# Fitting a nanobody to a glycine-rich site on a PadR regulator

How do you grip a surface that offers so few side chains? This site on a PadR N-terminal domain-containing transcription regulator centers on a helix rich in glycine and alanine, with a tyrosine among them and basic residues around the edge. A binder has to cover both nonpolar surface and polar backbone, and make up for the water it displaces.

The target sequence is: MNEITRSYLPMTETAFYILLTLQKVHYGYGIMQDVEKLTNGRIKLGAGTIYGSLSRMEKDQLIEVVGEENRRKSYTATKLGRELLQQEIARISELYHNAIQMEGNNNE

The starting binder is a 119-residue nanobody (VHH): QLQLVETGGGLVKPGGSLRLSCVVSGFISSDAAMAWVRQAPGKELEWVSSIDLSDGDTYYEDSVKGRFTISTDNAKNTLYLQMSSLKPEDTAVYYCARLNPDTLELDYWGQGTQVTVSS

Folding the sequences together gives this model.
């Protein structure tokens, strides 16, 4: 449990945004669209990249398939996946806080 | 009509190498991806590798990273899987398939080619 989450930290942006979007149920295609919107076009996930990422994260039990409609699988984050996401958010918050403090000191 | 034909399978000793080929006939779409999947006897299908046709980005299942390389030759409409350092657990039927970019489903499949790794 903690071993899997440790191997993902620090998260890639791809894994991070996949877990972030999967706080709700989504199709794989919907994940691609949402990540592009959230990043204002900076991140465009290719079909092969998202397919491989979903396959790996499902194997690692960070996400799960919860349905299938019109040949599209629906995914959601598991409890383990949500715990991993919270750990990464905490890590990023620490980085951000430290950076802002040092940048503020330099500006003075 | 899209057709996929795999070749290059066979019997190989542990530590050996094989190159699988998948000849694609019918069309090319830069939005799609291609994948290799495999099925060992009595096991479920396992995704092995994929390549995005738009930019050539590749992705690998952890157990094959560093040993397998996916690539394309656009002039020949051919997808390759170069396999090295083969292990008995790599024994399977290997399929090439097209990944539909809208559904993320493998919607066109080849017939498969058998790879057997044994002494």
């Amino acid at each position: 449990m903690n071993e899997i989450t440790r191997s993902y930290l620090p998260m890639t942006e791809t894994a991070f945004y996949i877990l972030l979007t999967l706080q709700k149920v989504h199709y794989g295609y919907g994940i691609m669209q949402d990540v592009e919107k959230l990043t204002n076009g900076r991140i465009k996930l290719g079909a092969g990249t998202i397919y491989g990422s979903l396959s790996r994260m499902e194997k690692d039990q960070l996400i799960e398939v919860v349905g299938e409609e019109n040949r599209r699988k629906s995914y959601t984050a598991t409890k383990l996946g949500r715990e991993l996401l919270q750990q990464e958010i905490a890590r990023i918050s620490e980085l951000y806080h430290n950076a802002i403090q040092m940048e503020g000191n330099n500006n003075e | 009509q899209l057709q996929l034909v795999e070749t290059g399978g066979g019997l190989v000793k542990p530590g050996g190498s094989l190159r699988l080929s998948c000849v694609v006939s019918g069309f090319i779409s830069s939005d799609a991806a291609m994948a290799w999947v495999r099925q060992a006897p009595g096991k479920e299908l396992e995704w092995v590798s994929s390549i995005d046709l738009s930019d050539g980005d590749t992705y690998y299942e952890d157990s094959v990273k560093g040993r397998f390389t996916i690539s394309t030759d656009n002039a020949k409409n051919t997808l390759y899987l170069q396999m090295s350092s083969l292990k008995p657990e790599d024994t399977a039927v290997y399929y090439c398939a097209r990944l539909n970019p809208d559904t993320l489903e493998l919607d066109y499949w080849g017939q498969g080619t058998q790879v057997t790794v044994s002494s």

All structures and outcomes here are computed, and none has been checked by experiment. Numbering is sequential along each chain, with no antibody scheme applied. Every mutation is in the binder, and each mutant is compared with the parent sequence, meaning the best design so far.

## Mutant 1: leucine 104 to isoleucine

Judged against the parent sequence, leucine 104 to isoleucine confers no real change in predicted binding. Leu104 in CDR3 rests against target Gly28, Ala47 and Ile50. Isoleucine also reaches target Met32 and Tyr51, but binder Glu105 loses its packing against target Arg71. The changes may offset each other, and leucine stays.

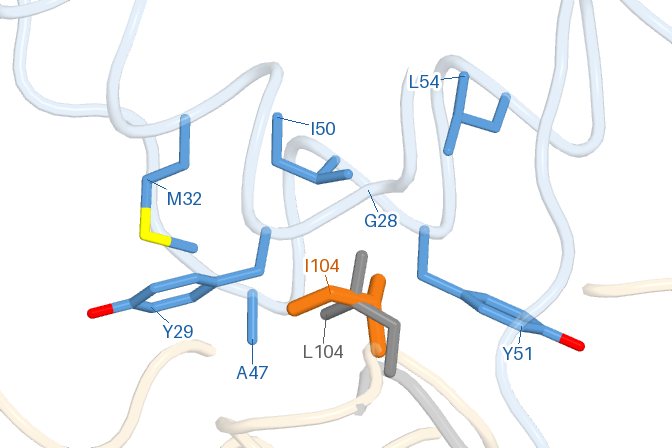
Leucine 104 to isoleucine, with the old side chain gray, the new one orange and target residues blue, including Gly28, Met32, Ala47, Ile50 and Tyr51. Each close-up shows one of several predicted models, with close polar atoms joined by dashes; a bond that most other predictions lack is treated as absent in the text.

## Mutant 2: aspartate 102 to valine

Where aspartate 102 is changed to valine, predicted affinity is preserved. Asp102 in CDR3 only grazes target Tyr29 and Arg72, and valine grazes just Tyr29, so the charge seems to matter little. Binder Asp62 gains packing against target Arg56, but the mutation is not kept.

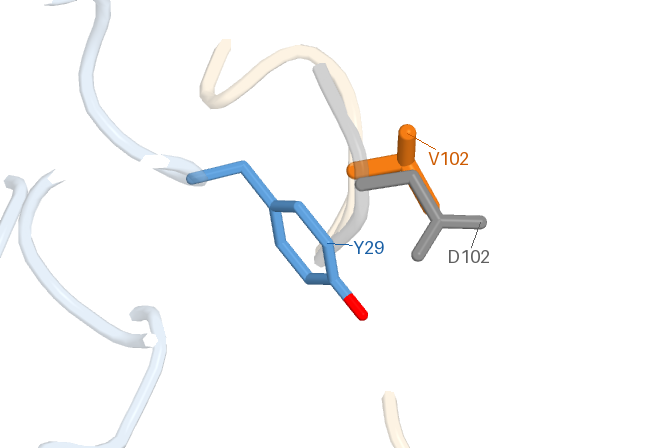
Aspartate 102 to valine beside target Tyr29.

## Mutant 3: leucine 99 to tryptophan

After leucine 99 to tryptophan, the binder is expected to hold the target more loosely than the parent sequence does. Leu99 in CDR3 fits against target Ala47 and Tyr51. The mutant cannot be placed reliably, plausibly because an indole is too large for that space. Leucine stays.

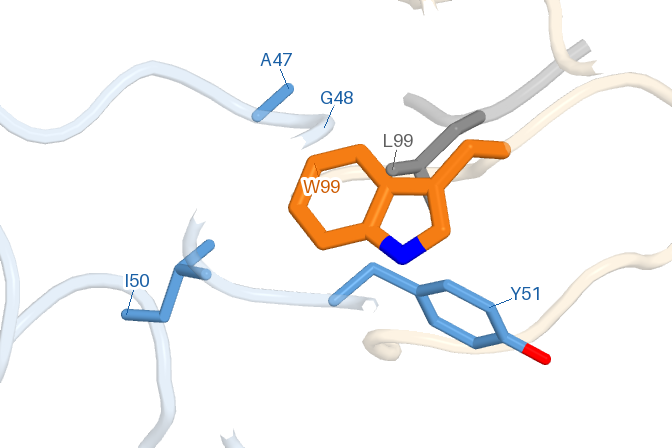
Leucine 99 to tryptophan with target Ala47, Gly48, Ile50 and Tyr51.

## Mutant 4: aspartate 52 to threonine

With aspartate 52 to threonine, computed affinity worsens. Asp52 in CDR2 lies against target Gly46 and hydrogen bonds to the backbone of Ala47 and Gly48. A carboxylate suits the free amide NH groups at the start of a helix, which the neutral threonine probably serves less well. Its pose is uncertain, and aspartate stays.

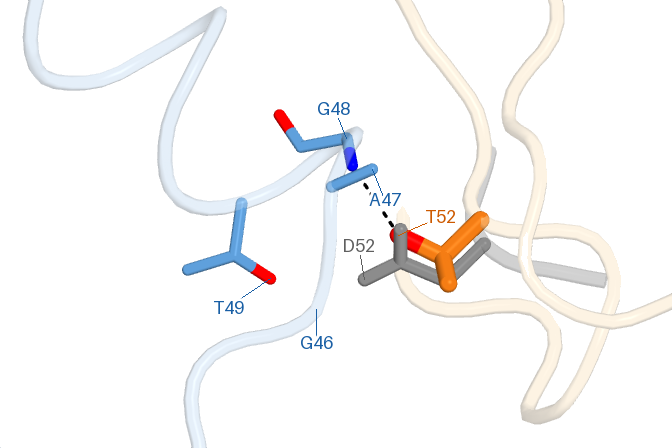
Aspartate 52 to threonine with target Gly46, Ala47, Gly48 and Thr49.

## Mutant 5: aspartate 52 to glutamate, glutamate 105 to alanine

When aspartate 52 to glutamate is paired with glutamate 105 to alanine, predicted binding suffers. Glu52 keeps the charge but may be too long for the backbone hydrogen bonds, while Ala105 in CDR3 cannot make the old salt bridge to target Arg71. No dependable pose emerges, and the two effects cannot be separated. Both mutations are dropped.

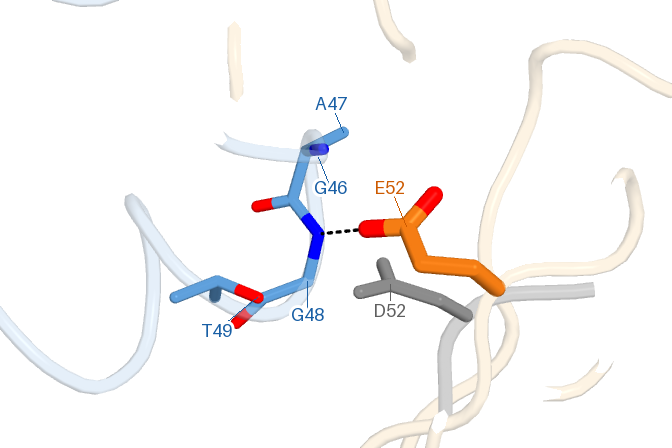
Aspartate 52 to glutamate beside target Gly46 through Thr49.

## Mutant 6: aspartate 52 to glutamine

Aspartate 52 to glutamine, compared with the parent sequence, is predicted to reduce affinity. Glutamine can hydrogen bond, but it is longer and uncharged, and so probably a poorer match for the backbone of target Ala47 and Gly48. Its binding geometry is unresolved, and Asp52 remains.

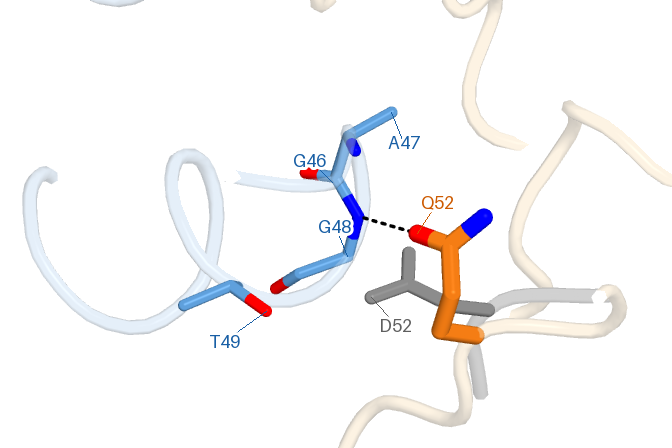
Aspartate 52 to glutamine near target Gly46, Ala47, Gly48 and Thr49.

## Mutant 7: tyrosine 59 to glutamine

Judged against the parent sequence, tyrosine 59 to glutamine confers improved predicted binding. Tyr59 in CDR2 leans on target Gly52, whereas glutamine settles against target Thr49. A slim, flexible amide may fit this polar part of the helix better than a rigid ring. This mutant becomes the parent sequence.

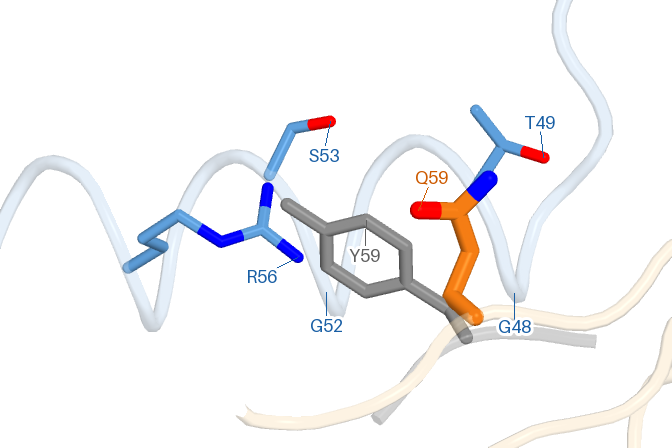
Tyrosine 59 to glutamine with target Gly48, Thr49, Gly52, Ser53 and Arg56.

## Mutant 8: aspartate 31 to asparagine

Where aspartate 31 is changed to asparagine, modelled affinity holds steady. Either side chain at this CDR1 position only brushes target Ala47, so removing the charge probably disturbs little. Asp31 stays.

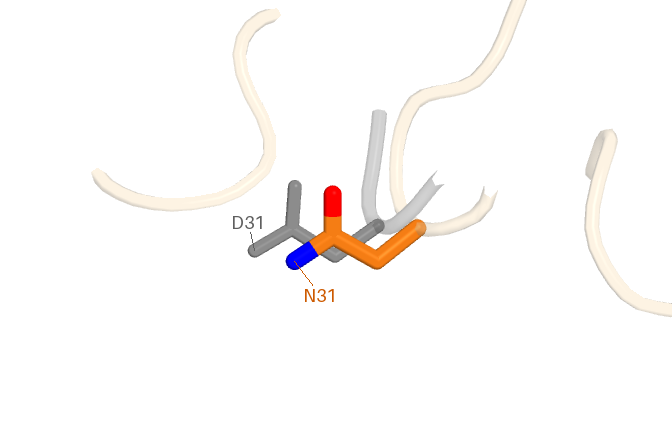
Aspartate 31 to asparagine, with no target residue near enough to draw.

## Mutant 9: glutamate 105 to tyrosine

After glutamate 105 to tyrosine, the binder is predicted to hold on about as tightly as the parent sequence. Glu105 contacts target Arg71 but sits near the like charge of target Glu68. Tyrosine hydrogen bonds to Glu68 and packs against it and target Arg71, Arg72 and Lys73. These richer contacts do not explain the flat result, and glutamate stays.

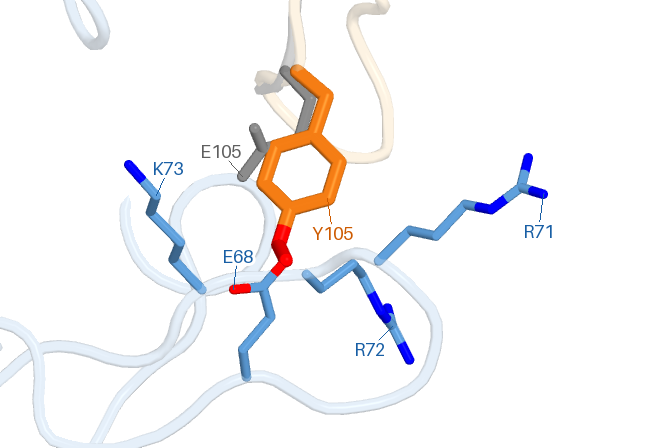
Glutamate 105 to tyrosine among target Glu68, Arg71, Arg72 and Lys73.

## Mutant 10: alanine 33 to histidine, leucine 104 to tyrosine

With alanine 33 to histidine and leucine 104 to tyrosine, computed affinity worsens sharply. Ala33 in CDR1 and Leu104 both touch target Ala47, and the leucine also meets target Gly28, Met32 and Ile50. Either new ring could overcrowd this patch, but the mutant has no trustworthy pose and neither can be singled out. Both are discarded.

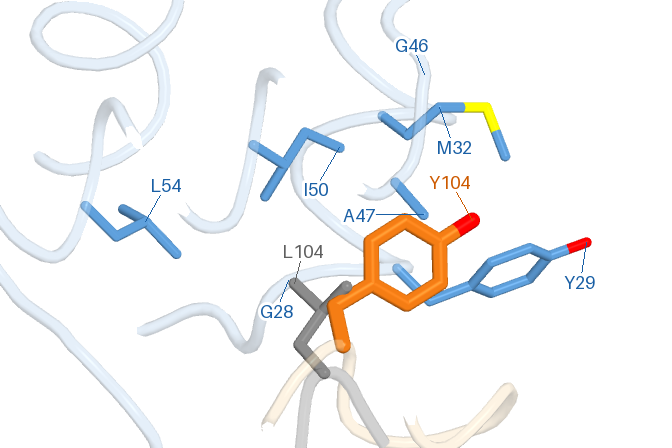
Leucine 104 to tyrosine with target residues including Gly28, Met32, Ala47 and Ile50.

## Mutant 11: aspartate 102 to methionine

As for aspartate 102 to methionine, predicted binding is essentially unaffected. Methionine packs against target Tyr29, which aspartate only skims. A contact this peripheral may be too exposed to repay ordering a flexible side chain. The parent sequence stands.

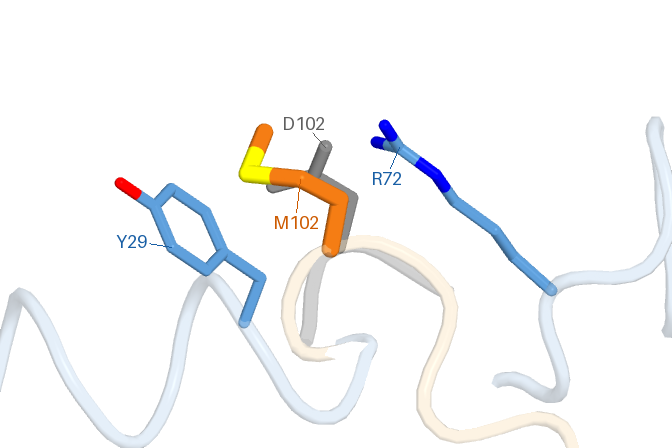
Aspartate 102 to methionine with target Tyr29 and Arg72.

## Mutant 12: aspartate 52 to asparagine, leucine 99 to glutamine

Aspartate 52 to asparagine with leucine 99 to glutamine is predicted to reduce affinity greatly. In the parent sequence, Asp52 hydrogen bonds to the backbone of target Ala47, Gly48 and Thr49, and to the Thr49 side chain. Asparagine removes the charge from that network, while Gln99 puts a polar group where leucine covers target Ala47 and Tyr51. Either could contribute, no reliable pose is available, and neither is kept.

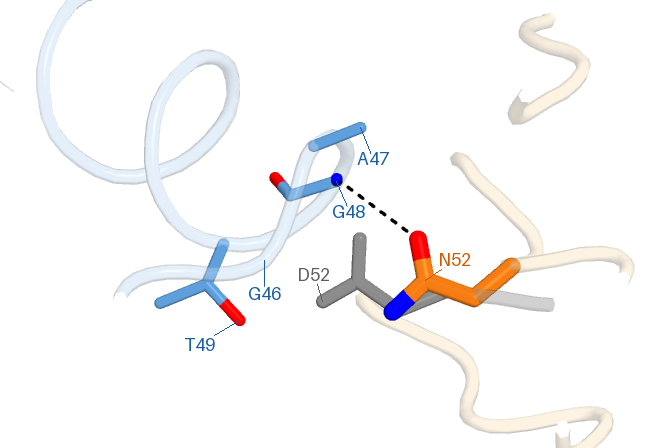
Aspartate 52 to asparagine beside target Gly46 through Thr49.

## Mutant 13: alanine 33 to arginine

Judged against the parent sequence, alanine 33 to arginine confers greatly diminished predicted binding. The Ala33 methyl sits directly against target Ala47, probably leaving no room for a long, charged side chain. The mutant cannot be positioned with confidence, and alanine stays.

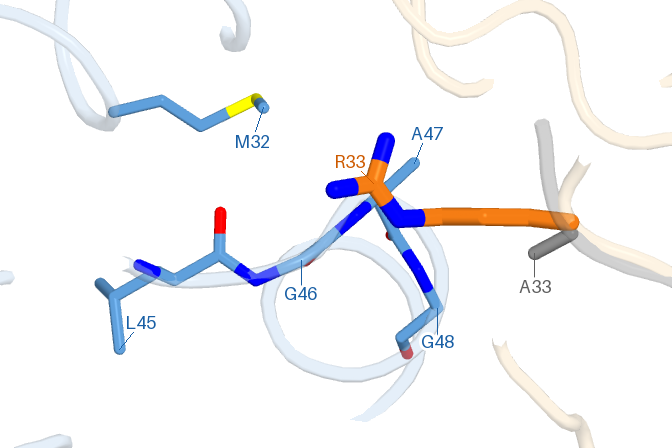
Alanine 33 to arginine, overlaid on the parent sequence's pose, with target Met32, Leu45, Gly46, Ala47 and Gly48.

## Mutant 14: threonine 103 to glutamine

Where threonine 103 is changed to glutamine, expected affinity is preserved. Thr103 in CDR3 hardly reaches target Arg72, while the longer glutamine lies against it. Contact with a mobile surface arginine may be worth little, and threonine stays.

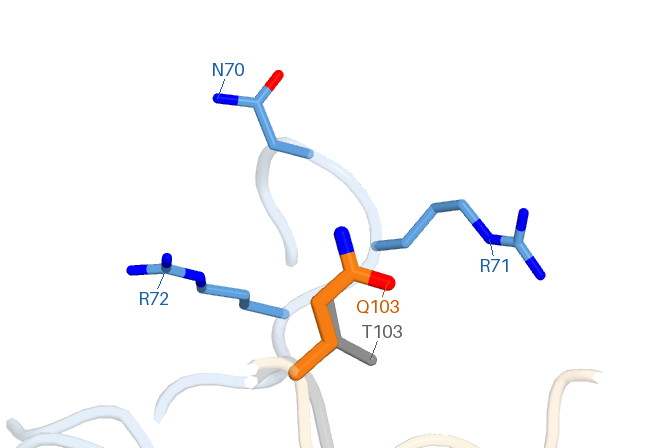
Threonine 103 to glutamine with target Asn70, Arg71 and Arg72.

## Mutant 15: leucine 99 to isoleucine, aspartate 102 to glutamate

After leucine 99 to isoleucine and aspartate 102 to glutamate, the binder is predicted to hold on more tightly than the parent sequence. Ile99 still meets target Ala47 and Tyr51, and Glu102 still only grazes target Tyr29 and Arg72. The contacts do not explain the gain, and neither mutation can take the credit alone. Both carry forward.

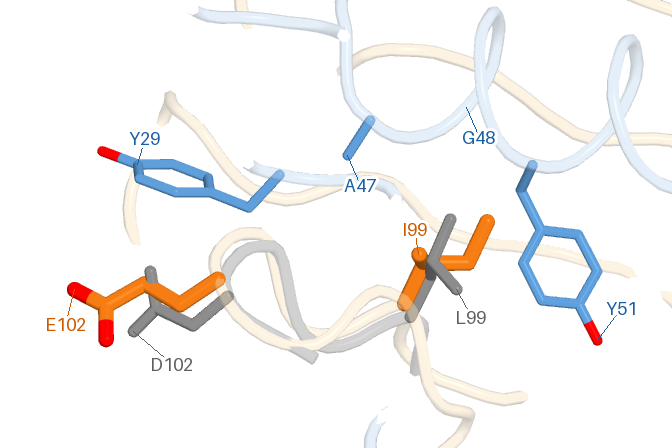
Leucine 99 to isoleucine and aspartate 102 to glutamate with target Tyr29, Ala47, Gly48 and Tyr51.

## Mutant 16: glutamate 105 to glycine

With glutamate 105 to glycine, computed affinity is maintained. Glutamate rests on target Arg71, while glycine makes no lasting target contact, which suggests that this side chain is dispensable. The parent sequence keeps Glu105.

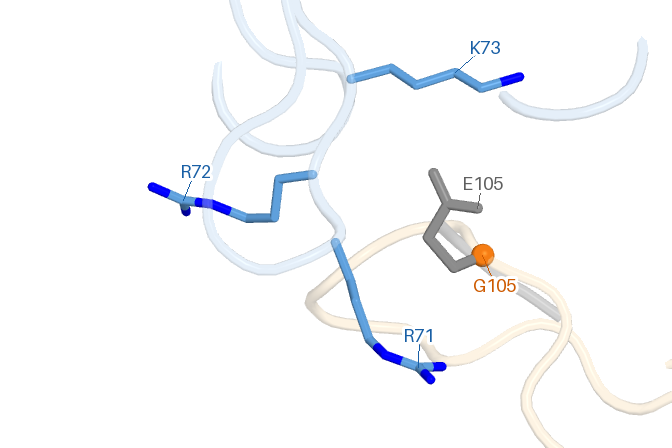
Glutamate 105 to glycine near target Arg71, Arg72 and Lys73.

## Mutant 17: glutamine 59 to tyrosine

On returning glutamine 59 to tyrosine, predicted binding suffers. Gln59 now touches target Thr49 and hydrogen bonds to target Arg56. Tyrosine contacts target Gly48 and Thr49 and hydrogen bonds to the latter, but the Arg56 bond disappears, as does a backbone hydrogen bond linking binder Tyr60 to Arg56. Those losses may outweigh the gains. The preference agrees with mutant 7, and glutamine stays.

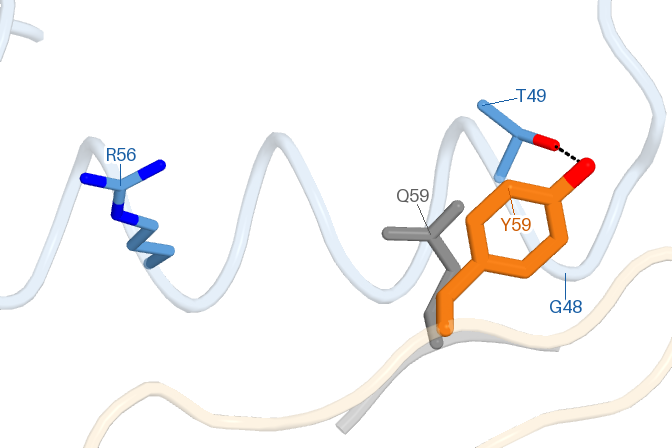
Glutamine 59 to tyrosine with target Gly48, Thr49 and Arg56.

## Mutant 18: aspartate 31 to leucine, aspartate 52 to leucine

Aspartate 31 to leucine with aspartate 52 to leucine is predicted to reduce affinity severely. Asp31 scarcely meets target Ala47, whereas Asp52 bonds to the target backbone from Ala47 to Thr49, as no leucine side chain can. Position 52 is the likelier cause, though the paired mutations and uncertain pose leave that unproven. Both are dropped.

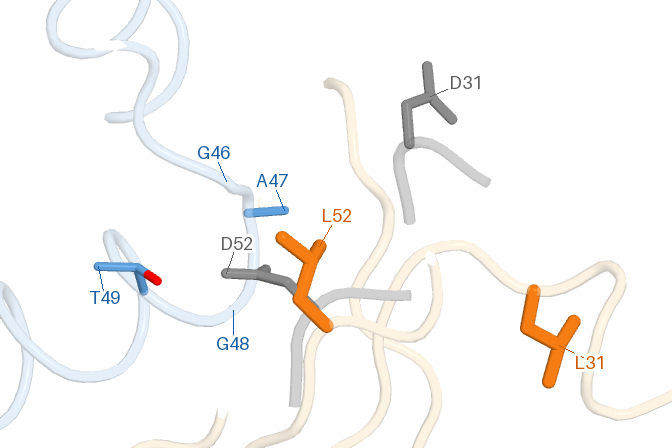
Aspartate 31 to leucine and aspartate 52 to leucine with target Gly46 through Thr49.

## Mutant 19: leucine 104 to isoleucine

Judged against the current parent sequence, leucine 104 to isoleucine confers improved predicted binding, and it is kept. Isoleucine retains the contacts with target Gly28, Met32, Ala47 and Ile50 and adds Tyr51, while binder Glu105 gains a hydrogen bond to the backbone of target Lys73. The same mutation is neutral in mutant 1, so its benefit may depend on the intervening changes at binder positions 59, 99 and 102.

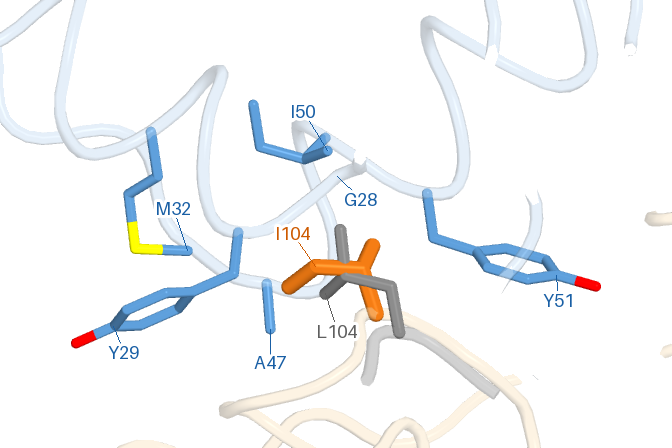
Leucine 104 to isoleucine with target Gly28, Tyr29, Met32, Ala47, Ile50 and Tyr51.

## The resulting design and what the target wants

The best design overall is mutant 19: QLQLVETGGGLVKPGGSLRLSCVVSGFISSDAAMAWVRQAPGKELEWVSSIDLSDGDTQYEDSVKGRFTISTDNAKNTLYLQMSSLKPEDTAVYYCARINPETIELDYWGQGTQVTVSS

It differs from the start by Gln59, Ile99, Glu102 and Ile104. Its predicted binding is far better than the starting binder's, with moderate confidence in the modelled interface.

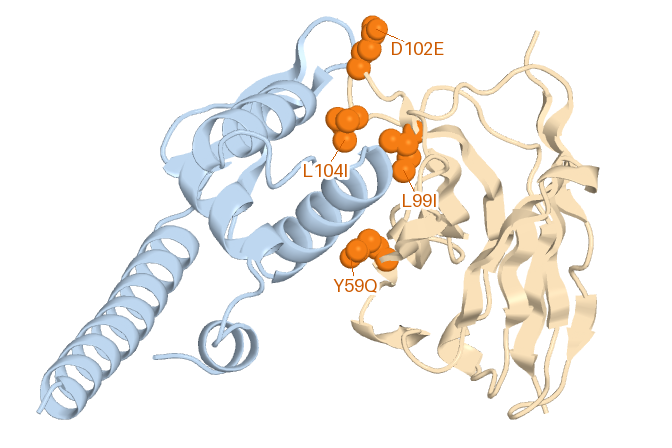
The whole final complex, with the target pale blue, the binder pale orange and side chains that differ from the start as orange spheres.

The predictions favor a short carboxylate facing the target backbone at Ala47 and Gly48, supplied by binder Asp52. Around it they favor compact nonpolar side chains: binder Ala33 against target Ala47, binder Ile99 across target Ala47 and Tyr51, and binder Ile104 in the patch formed by target Gly28, Met32, Ala47, Ile50 and Tyr51. At binder position 59, glutamine is preferred to tyrosine.

Several untested positions complete the modelled interface. Binder Trp47 and Leu106 contact target Tyr51, and binder Ser50 bonds to the backbone of target Gly48. Binder Glu46 and Glu61 form salt bridges with target Lys59, as binder Asp62 does with target Arg56.

Single mutations at binder positions 31, 102, 103 and 105 make little predicted difference, even when they add contacts. The predictions argue against replacing Asp52 or putting bulky side chains at positions 33 and 99, where the binder lies close against the target's helix.